# Nanobody swaps against a Bacteroidales tetratricopeptide repeat protein

Target, a tetratricopeptide repeat protein from Bacteroidales (possibly one domain of it): MEARYNNIRTLISEEKLEQAIKEIDEIIAQDANQDIAYYLKGNVFRKQQDWQNAINNYSLAIEINPSSPAKDARDMCIEILNFYNTDMYNH

Starting nanobody, 117 residues: QVQLQESGGGLVQAGGSLRLSCKASGIIFRLAVVTWYRQAPGKERELVALIFDNGRILTVDSVKGRFTISRDNVQNTVYLEMNNLKPEDTAVYYCNAWSDLLPGSYWGQGTQVTVSS

Folding the sequences together gives this model.
């Protein structure tokens, strides 16, 4: 399982995001309690700068595993989203 | 093993300047997103500035125009240049790093910045 997750991390880093989502969704279809799969899906959305969908998937990971690394990732995305909502467009 | 080391903190008078450094090892630094946070006594940790792997930056309004974040991918270091420091900038400053290849994010131990009035 760890090798499969490492392959998905590589796909995300290479911006092969459709392929990454396909692999993640296959894992979720086999076992919907895989918190790491939701964390990685959150990472795909974070890569796309889709902060709300990143937060939603990180929240699913945290619900399954309160010790998930998604907690730090979600907190950062919330801060970024709040910044953009306050300042509108700050690029 | 991922390690982040902050440095450059200290005691400075209001209006002064400091340059914080966050040196990273054990990661592919050019792929990392690096964030500076701070935590003042009795307050929650707050984001100050971040720099994405593509060089895009975000700086919160309370320090905009006074703090500048930058990165040096040769030295594997992110800097926070702090100018016109105010007593309310007093806090422990932490760097945080993550990338798509890491299983999570990593924190440094923090560096104290104290601004006297």
């Amino acid at each position: 399982m760890e090798a499969r997750y490492n392959n998905i991390r590589t796909l995300i880093s290479e911006e092969k995001l459709e392929q990454a989502i396909k692999e993640i969704d296959e894992i979720i279809a086999q076992d919907a309690n895989q918190d790491i799969a939701y964390y990685l899906k959150g990472n795909v959305f974070r890569k796309q700068q889709d902060w709300q969908n990143a937060i939603n998937n990180y929240s699913l990971a945290i619900e399954i595993n309160p010790s998930s690394p998604a907690k730090d990732a979600r907190d950062m995305c919330i801060e970024i989203l709040n910044f953009y909502n306050t300042d509108m467009y700050n690029h | 093993q991922v390690q982040l080391q902050e440095s450059g903190g200290g005691l400075v008078q209001a209006g002064g300047s400091l340059r914080l450094s966050c040196k990273a090892s054990g990661i592919i630094f050019r792929l990392a997103v690096v964030t500076w946070y701070r935590q003042a006594p009795g307050k929650e940790r707050e984001l100050v500035a971040l720099i994405f792997d593509n060089g895009r930056i975000l700086t919160v309004d309370s320090v905009k125009g006074r703090f500048t974040i930058s990165r040096d991918n040769v030295q594997n270091t992110v800097y926070l240049e702090m100018n016109n420091l105010k007593p309310e900038d007093t806090a422990v400053y932490y760097c945080n790093a993550w990338s798509d290849l890491l299983p999570g994010s990593y924190w440094g131990q923090g560096t104290q910045v104290t601004v006297s009035s």

The site was almost entirely helical. On the target it included basic Arg46 and Lys47, acidic Asp72, Glu79 and Asp87, the nonpolar side chains of Trp51, Met76, Ile80 and Phe83, and Gln49 in a loop. The starting binder met it with CDR2, CDR3 and several framework residues. Numbering is sequential along each chain and follows no antibody scheme.

All structures and effects on binding came from a prediction model, so they are presumably reasonable guesses, but none was measured.

Variant 1. The binder's phenylalanine 29 was changed to leucine, and tryptophan 98 to phenylalanine. Phe29, in CDR1, had no steady contact with the target, while Trp98, in CDR3, lay against the target's Arg46 and Met76. Carrying both swaps, the binder was predicted to outperform the starting design by far, and it became the best design so far. Phe98 nestled among the target's Tyr39, Asn43, Arg46 and Ala73, and Leu29 made no steady contact. Binder Asp53 gained a salt bridge to target Lys47, while binder Lys64 lost its bridge to target Asp87. The smaller ring may have fitted better, though neither swap was tested alone.

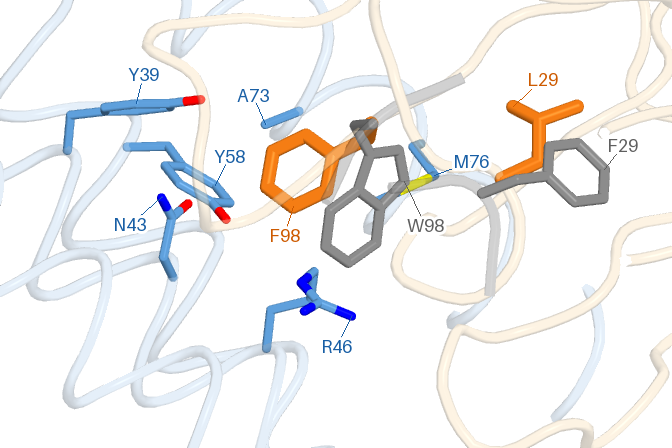
Phenylalanine 29 to leucine and tryptophan 98 to phenylalanine, with target Tyr39, Asn43, Arg46 and Met76; in close-ups the old side chain is gray, the new one orange and the target's residues blue. Only one of the repeated predictions is pictured each time, with dashes for its possible hydrogen bonds; the discussion ignores those that don't recur across predictions.

Variant 2. The binder's phenylalanine 52 became serine, and phenylalanine 98 became lysine. Phe52, in CDR2, had rested on the target's Trp51 and Ile80, and Phe98 on its Tyr39, Asn43, Arg46 and Ala73. Were these swaps adopted, the target would be expected to be held far more weakly, so they were dropped. The model could not place the binder with confidence. Losing two rings and putting a positive charge beside target Arg46 were plausible causes.

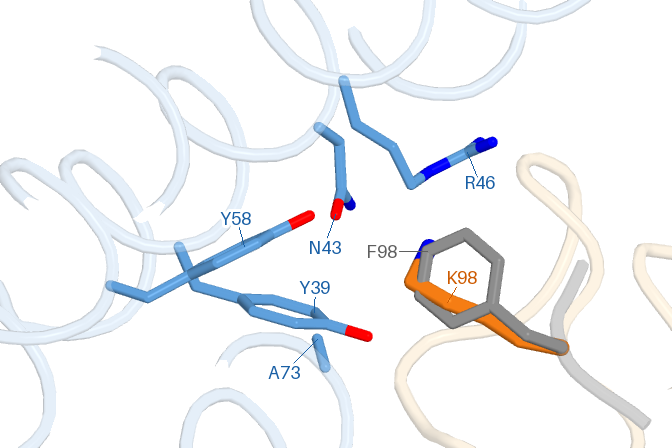
Phenylalanine 98 to lysine, with target Tyr39, Asn43, Arg46 and Ala73.

Variant 3. The binder's valine 33 went to tyrosine, and aspartate 100 to isoleucine. Val33, in CDR1, had touched target Met76. Asp100, in CDR3, had sat against the target's Ile12 and Ser13 and formed salt bridges with its Arg46 and Lys47. As a variant of the best design so far, this was a far weaker predicted binder and was discarded. No reliable pose emerged. Isoleucine cannot pair with basic side chains, and tyrosine may have been too bulky.

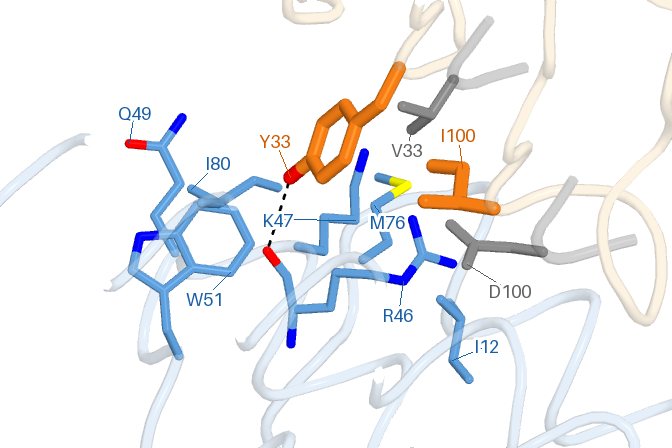
Valine 33 to tyrosine and aspartate 100 to isoleucine, with target Ile12, Arg46, Lys47 and Met76.

Variant 4. The binder's phenylalanine 52 was changed to glycine, and aspartate 100 to serine. The ring had lain on target Trp51 and Ile80, and the acid had paired with target Arg46 and Lys47. Judged against the best design so far, the modelled hold on the target was far looser, and neither swap was kept. The binder's position was again uncertain. Losing the packing, the charge or both could have been responsible.

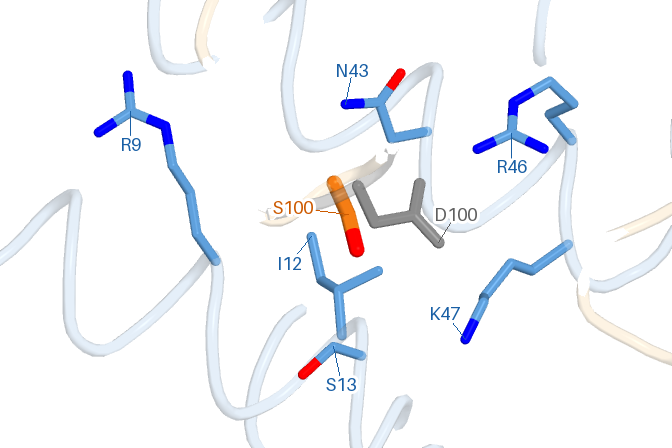
Aspartate 100 to serine, with target Ile12, Ser13, Arg46 and Lys47.

Variant 5. The binder's proline 103, in CDR3, went to phenylalanine. Its backbone had hydrogen-bonded to target Tyr39. The swap made the binder bind far worse in the prediction and was set aside. Phe103 reached the target's Ile36, Tyr39 and Pro69, and the backbone bond passed to binder Gly104, while binder Trp107 stopped packing against target Asp72. Proline restricts the backbone, so it may have shaped the loop in a way that extra packing could not replace.

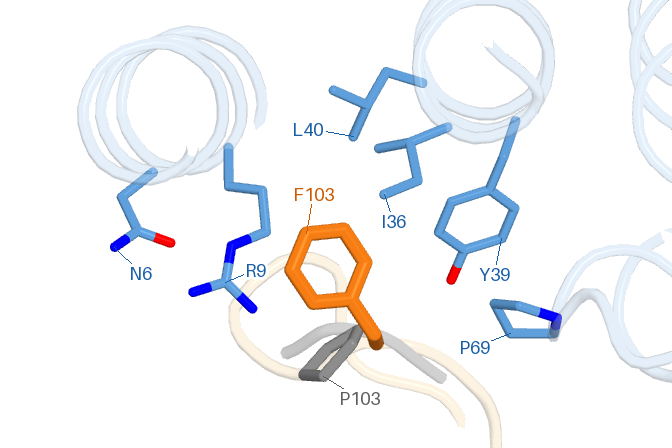
Proline 103 to phenylalanine, with target Ile36, Tyr39 and Pro69.

Variant 6. In the binder's CDR2, leucine 50 and leucine 58 each became phenylalanine. Both had touched target Ile80, and Leu58 also target Phe83. With these swaps the binder was computed to fall far short of the best design so far, which stayed in place. The rings kept those partners and Phe50 added target Met76, but binder Phe98 lost target Tyr39. The contacts explained little, though the added bulk may have shifted the fit.

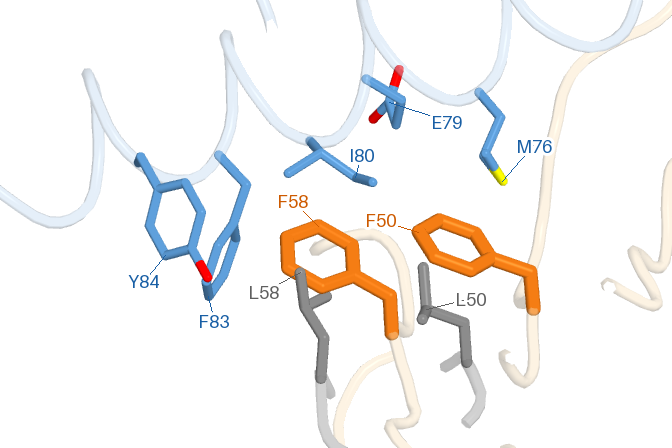
Leucine 50 to phenylalanine and leucine 58 to phenylalanine, with target Met76, Ile80 and Phe83.

Variant 7. The binder's phenylalanine 52 was changed to leucine, and arginine 56 to lysine. Phe52 had leaned on target Trp51 and Ile80, while Arg56, also in CDR2, had hydrogen-bonded to target Gln49 and Tyr84. With this pair adopted, the target would be held about equally tightly according to the model, and the design was left unchanged. Leu52 kept target Trp51, and Lys56 bonded to and lay against target Tyr84. Each swap preserved the side chain's general character, which probably sufficed.

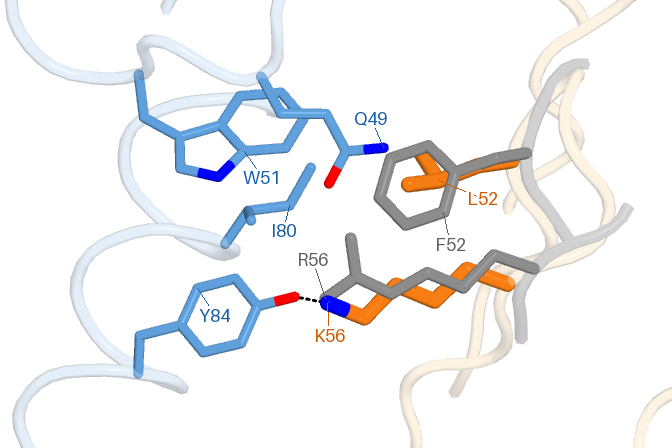
Phenylalanine 52 to leucine and arginine 56 to lysine, with target Gln49, Trp51, Ile80 and Tyr84.

Variant 8. The binder's phenylalanine 98 went to tyrosine, and leucine 101 to serine. Phe98 had sat among target Tyr39, Asn43, Arg46 and Ala73, and Leu101, in CDR3, against target Ser13. This variant was predicted to be a far weaker binder and was not kept. Tyr98 hydrogen-bonded to target Asn43, but Ser101 had no steady partner, and binder Trp107 lost its hydrogen bond to target Asp72. Either the added hydroxyl or the missing leucine may have unsettled CDR3.

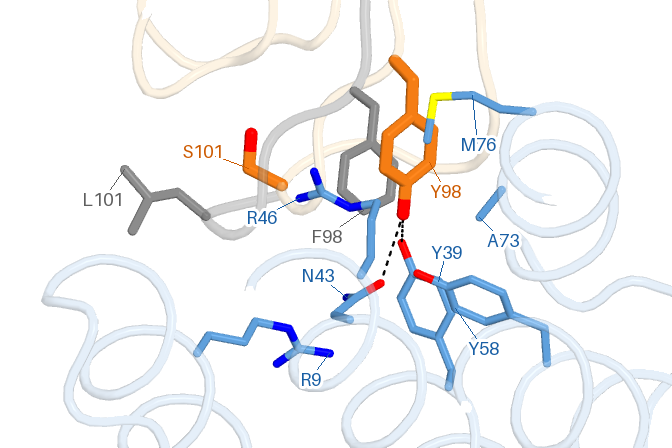
Phenylalanine 98 to tyrosine and leucine 101 to serine, with target Tyr39, Asn43, Arg46 and Met76.

Variant 9. The binder's valine 33, which had touched target Met76, became aspartate. Judged against the best design so far, the predicted hold was firmer, and this variant took its place. Asp33 formed a salt bridge with target Arg46, which binder Asp100 gave up, and the backbone of binder Leu47 gained a hydrogen bond to target Glu79. A short acid apparently suited this spot beside the arginine, even though binder Phe52 lost target Ile80 and binder Phe98 lost target Tyr39.

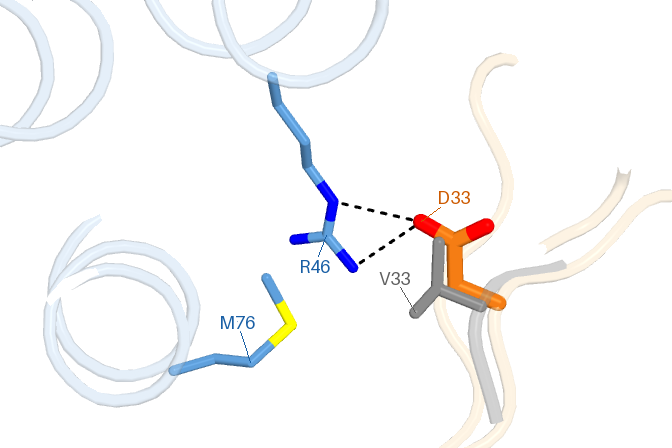
Valine 33 to aspartate, with target Arg46 and Met76.

Variant 10. The binder's aspartate 53 was changed to serine, and phenylalanine 98 to asparagine. Asp53, in CDR2, had paired with target Lys47, and Phe98 had rested on target Asn43 and Arg46. The swaps made predicted binding far worse and were dropped. Ser53 hydrogen-bonded to target Lys47, and Asn98 touched only target Arg46. Although binder Asp33 picked up a bridge to that lysine, this seemingly did not offset the lost charge, the lost ring or both.

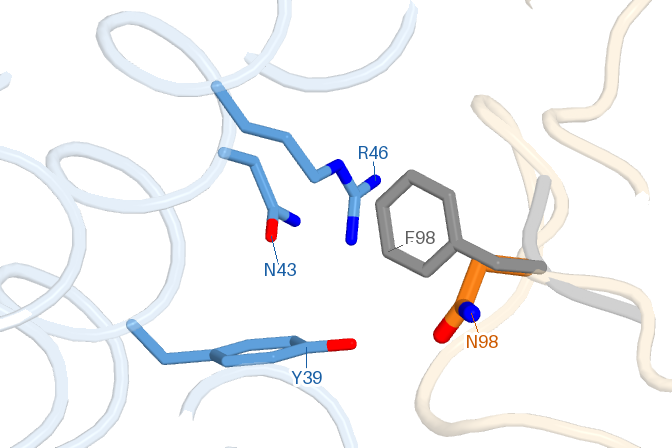
Phenylalanine 98 to asparagine, with target Tyr39, Asn43 and Arg46.

Variant 11. The binder's aspartate 33 went to threonine, and serine 105 to lysine. Asp33 had bridged to target Arg46, while Ser105, in CDR3, had only grazed target Asp72. So altered, the binder was predicted to trail the best design so far by a wide margin, and it was discarded. The model found no dependable arrangement. Threonine could not form the salt bridge, and lysine may have crowded the interface despite the nearby acid.

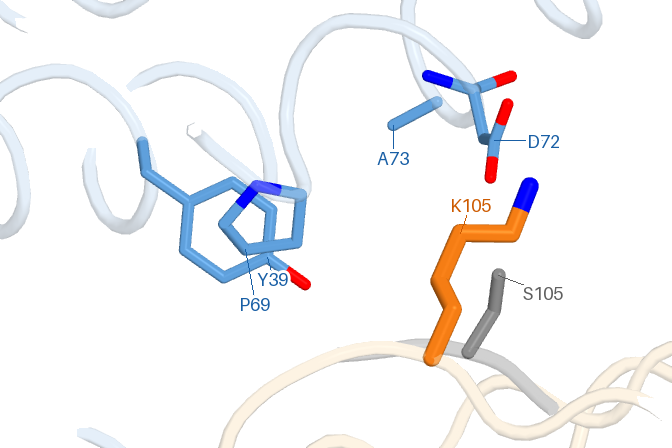
Serine 105 to lysine, with target Tyr39, Pro69 and Asp72.

Variant 12. The binder's proline 103, by now in only faint contact with target Arg9, Tyr39 and Pro69, became serine. Were this adopted, the expected hold on the target would be far weaker, so proline stayed. Ser103 brushed the same residues, and binder Gly104 gained a backbone hydrogen bond to target Tyr39. The contacts did not explain the loss. Since both a large and a small replacement fared badly, proline's rigidity was the likely asset.

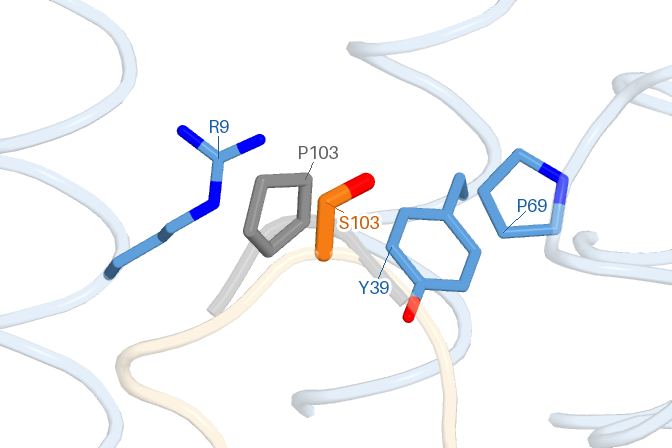
Proline 103 to serine, with target Arg9, Tyr39 and Pro69.

Variant 13. The binder's arginine 56, hydrogen-bonded to target Gln49, was changed to glutamine. This variant was computed to be about as effective a binder as the best design so far and did not replace it. Gln56 kept the bond, suggesting that the position needed no positive charge.

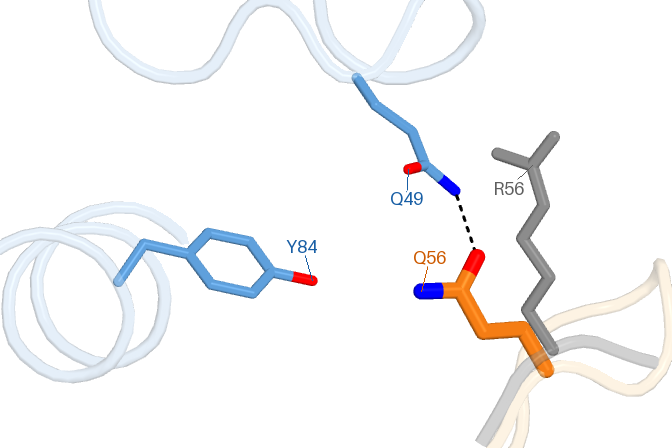
Arginine 56 to glutamine, with target Gln49 and Tyr84.

Variant 14. The binder's aspartate 53, paired with target Lys47, went to glutamate. The modelled hold was neither firmer nor looser, and aspartate was retained. Glu53 made the same salt bridge, so the flexible lysine could presumably accommodate either length of acid.

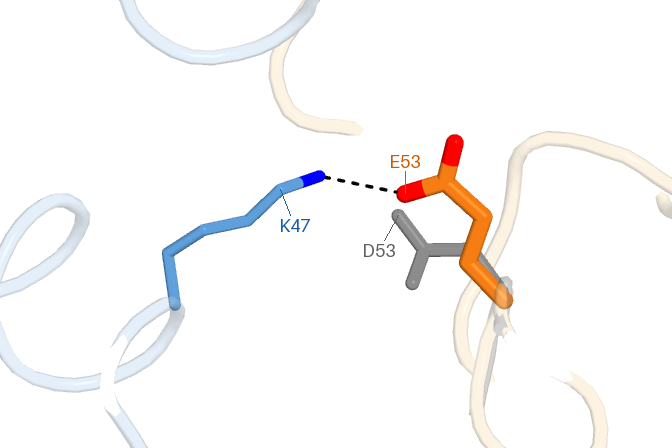
Aspartate 53 to glutamate, with target Lys47.

Variant 15. The binder's threonine 59, in CDR2 and just brushing target Phe83, became aspartate. The swap made no clear difference to predicted binding and was not carried forward. Asp59 was equally peripheral, probably too far out for its charge to matter.

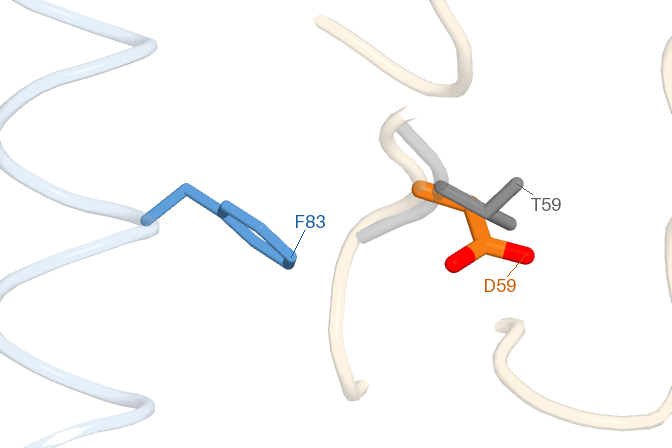
Threonine 59 to aspartate, with target Phe83.

Variant 16. The binder's arginine 56 was changed to threonine, and leucine 102 to aspartate. Arg56 had bonded to target Gln49, and Leu102, in CDR3, had lightly touched target Arg9. This binder was predicted to underperform the best design so far by a long way, and both swaps were dropped. Thr56 hardly reached target Gln49, and Asp102 found no steady partner. Binder Trp107 came away from target Asp72, and binder Asp53 sat near the like charge of target Glu15. These distant changes suggested a shifted fit, which could not be pinned on either swap.

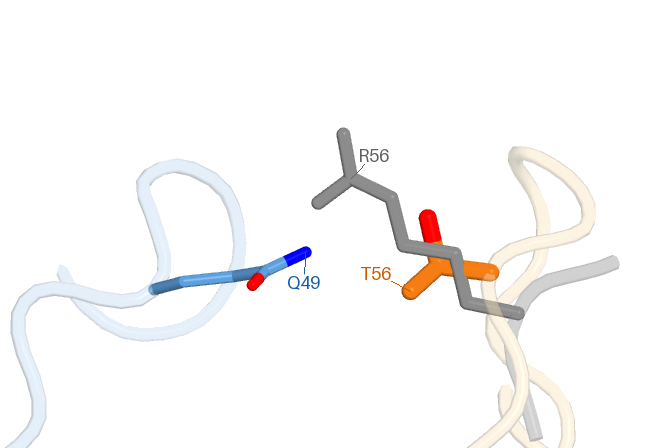
Arginine 56 to threonine, with target Gln49.

Variant 17. The binder's arginine 56 went to glutamine, and glycine 104 to arginine. Arg56 had bonded to target Gln49, while Gly104, in CDR3, had skimmed target Tyr39 and Pro69. With these swaps adopted, the target was expected to be held more tightly, and this became the best design so far. Gln56 kept the hydrogen bond, and Arg104 lay against target Pro69. Because glutamine alone had been neutral in variant 13, the gain probably came from Arg104, whose long side chain supplied packing that glycine could not.

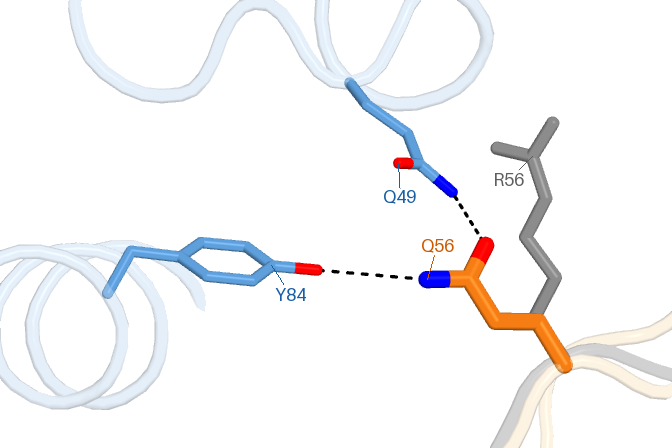
Arginine 56 to glutamine, with target Gln49 and Tyr84.

Variant 18. The binder's glutamine 56 became asparagine, and arginine 104 became glycine. Gln56 had bonded to target Gln49, and Arg104 had rested on target Pro69. This variant was a weaker predicted binder and was not kept. Both new residues made only glancing contact. Losing the arginine's packing probably cost something, and asparagine, like threonine, seemed too short to bond to target Gln49.

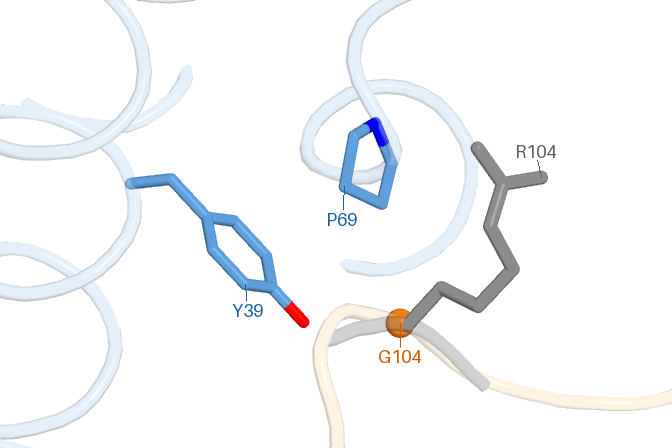
Arginine 104 to glycine, with target Tyr39 and Pro69.

The best design overall was variant 17, with a confidently modelled interface and far better predicted binding than the start. It carried Leu29, Asp33, Gln56, Phe98 and Arg104.

Final nanobody: QVQLQESGGGLVQAGGSLRLSCKASGIILRLADVTWYRQAPGKERELVALIFDNGQILTVDSVKGRFTISRDNVQNTVYLEMNNLKPEDTAVYYCNAFSDLLPRSYWGQGTQVTVSS

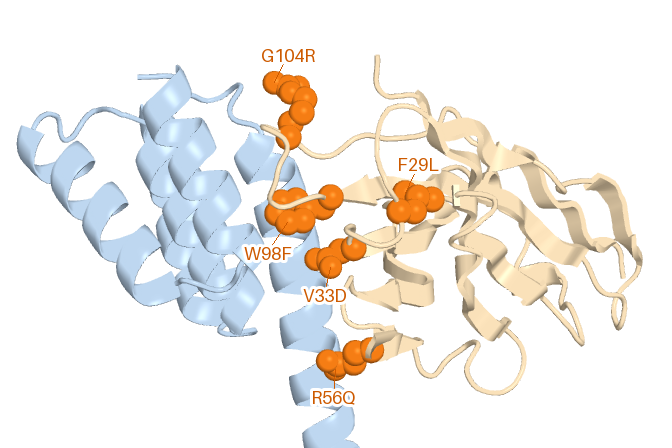
The whole final complex, with the target pale blue, the binder pale orange and the side chains that differ from the start as orange spheres.

## What the target wants from a binder

The predictions favored acids facing the target's basic pair: binder Asp33 for target Arg46, and binder Asp100 and either acid at 53 for target Lys47. They favored phenylalanine at binder position 98, against target Asn43 and Arg46. On the nonpolar patch they favored binder Leu50 and Leu58 against target Ile80, with phenylalanine or leucine at 52 against target Trp51.

In the binder's CDR3, the model preferred proline at 103, apparently for loop shape, and arginine at 104, over target Pro69. Binder Leu101 on target Ser13 and framework Trp107 on target Asp72 also belonged to the favored interface. Binder position 56 accepted long polar side chains, and position 59 tolerated an acid.

The clearest thing to avoid in these predictions was replacing binder Pro103. Variants that removed the binder's acids, made position 98 polar, put serine or glycine at 52, or enlarged both CDR2 leucines were also disfavored, though each involved paired swaps, so the individual costs remained uncertain.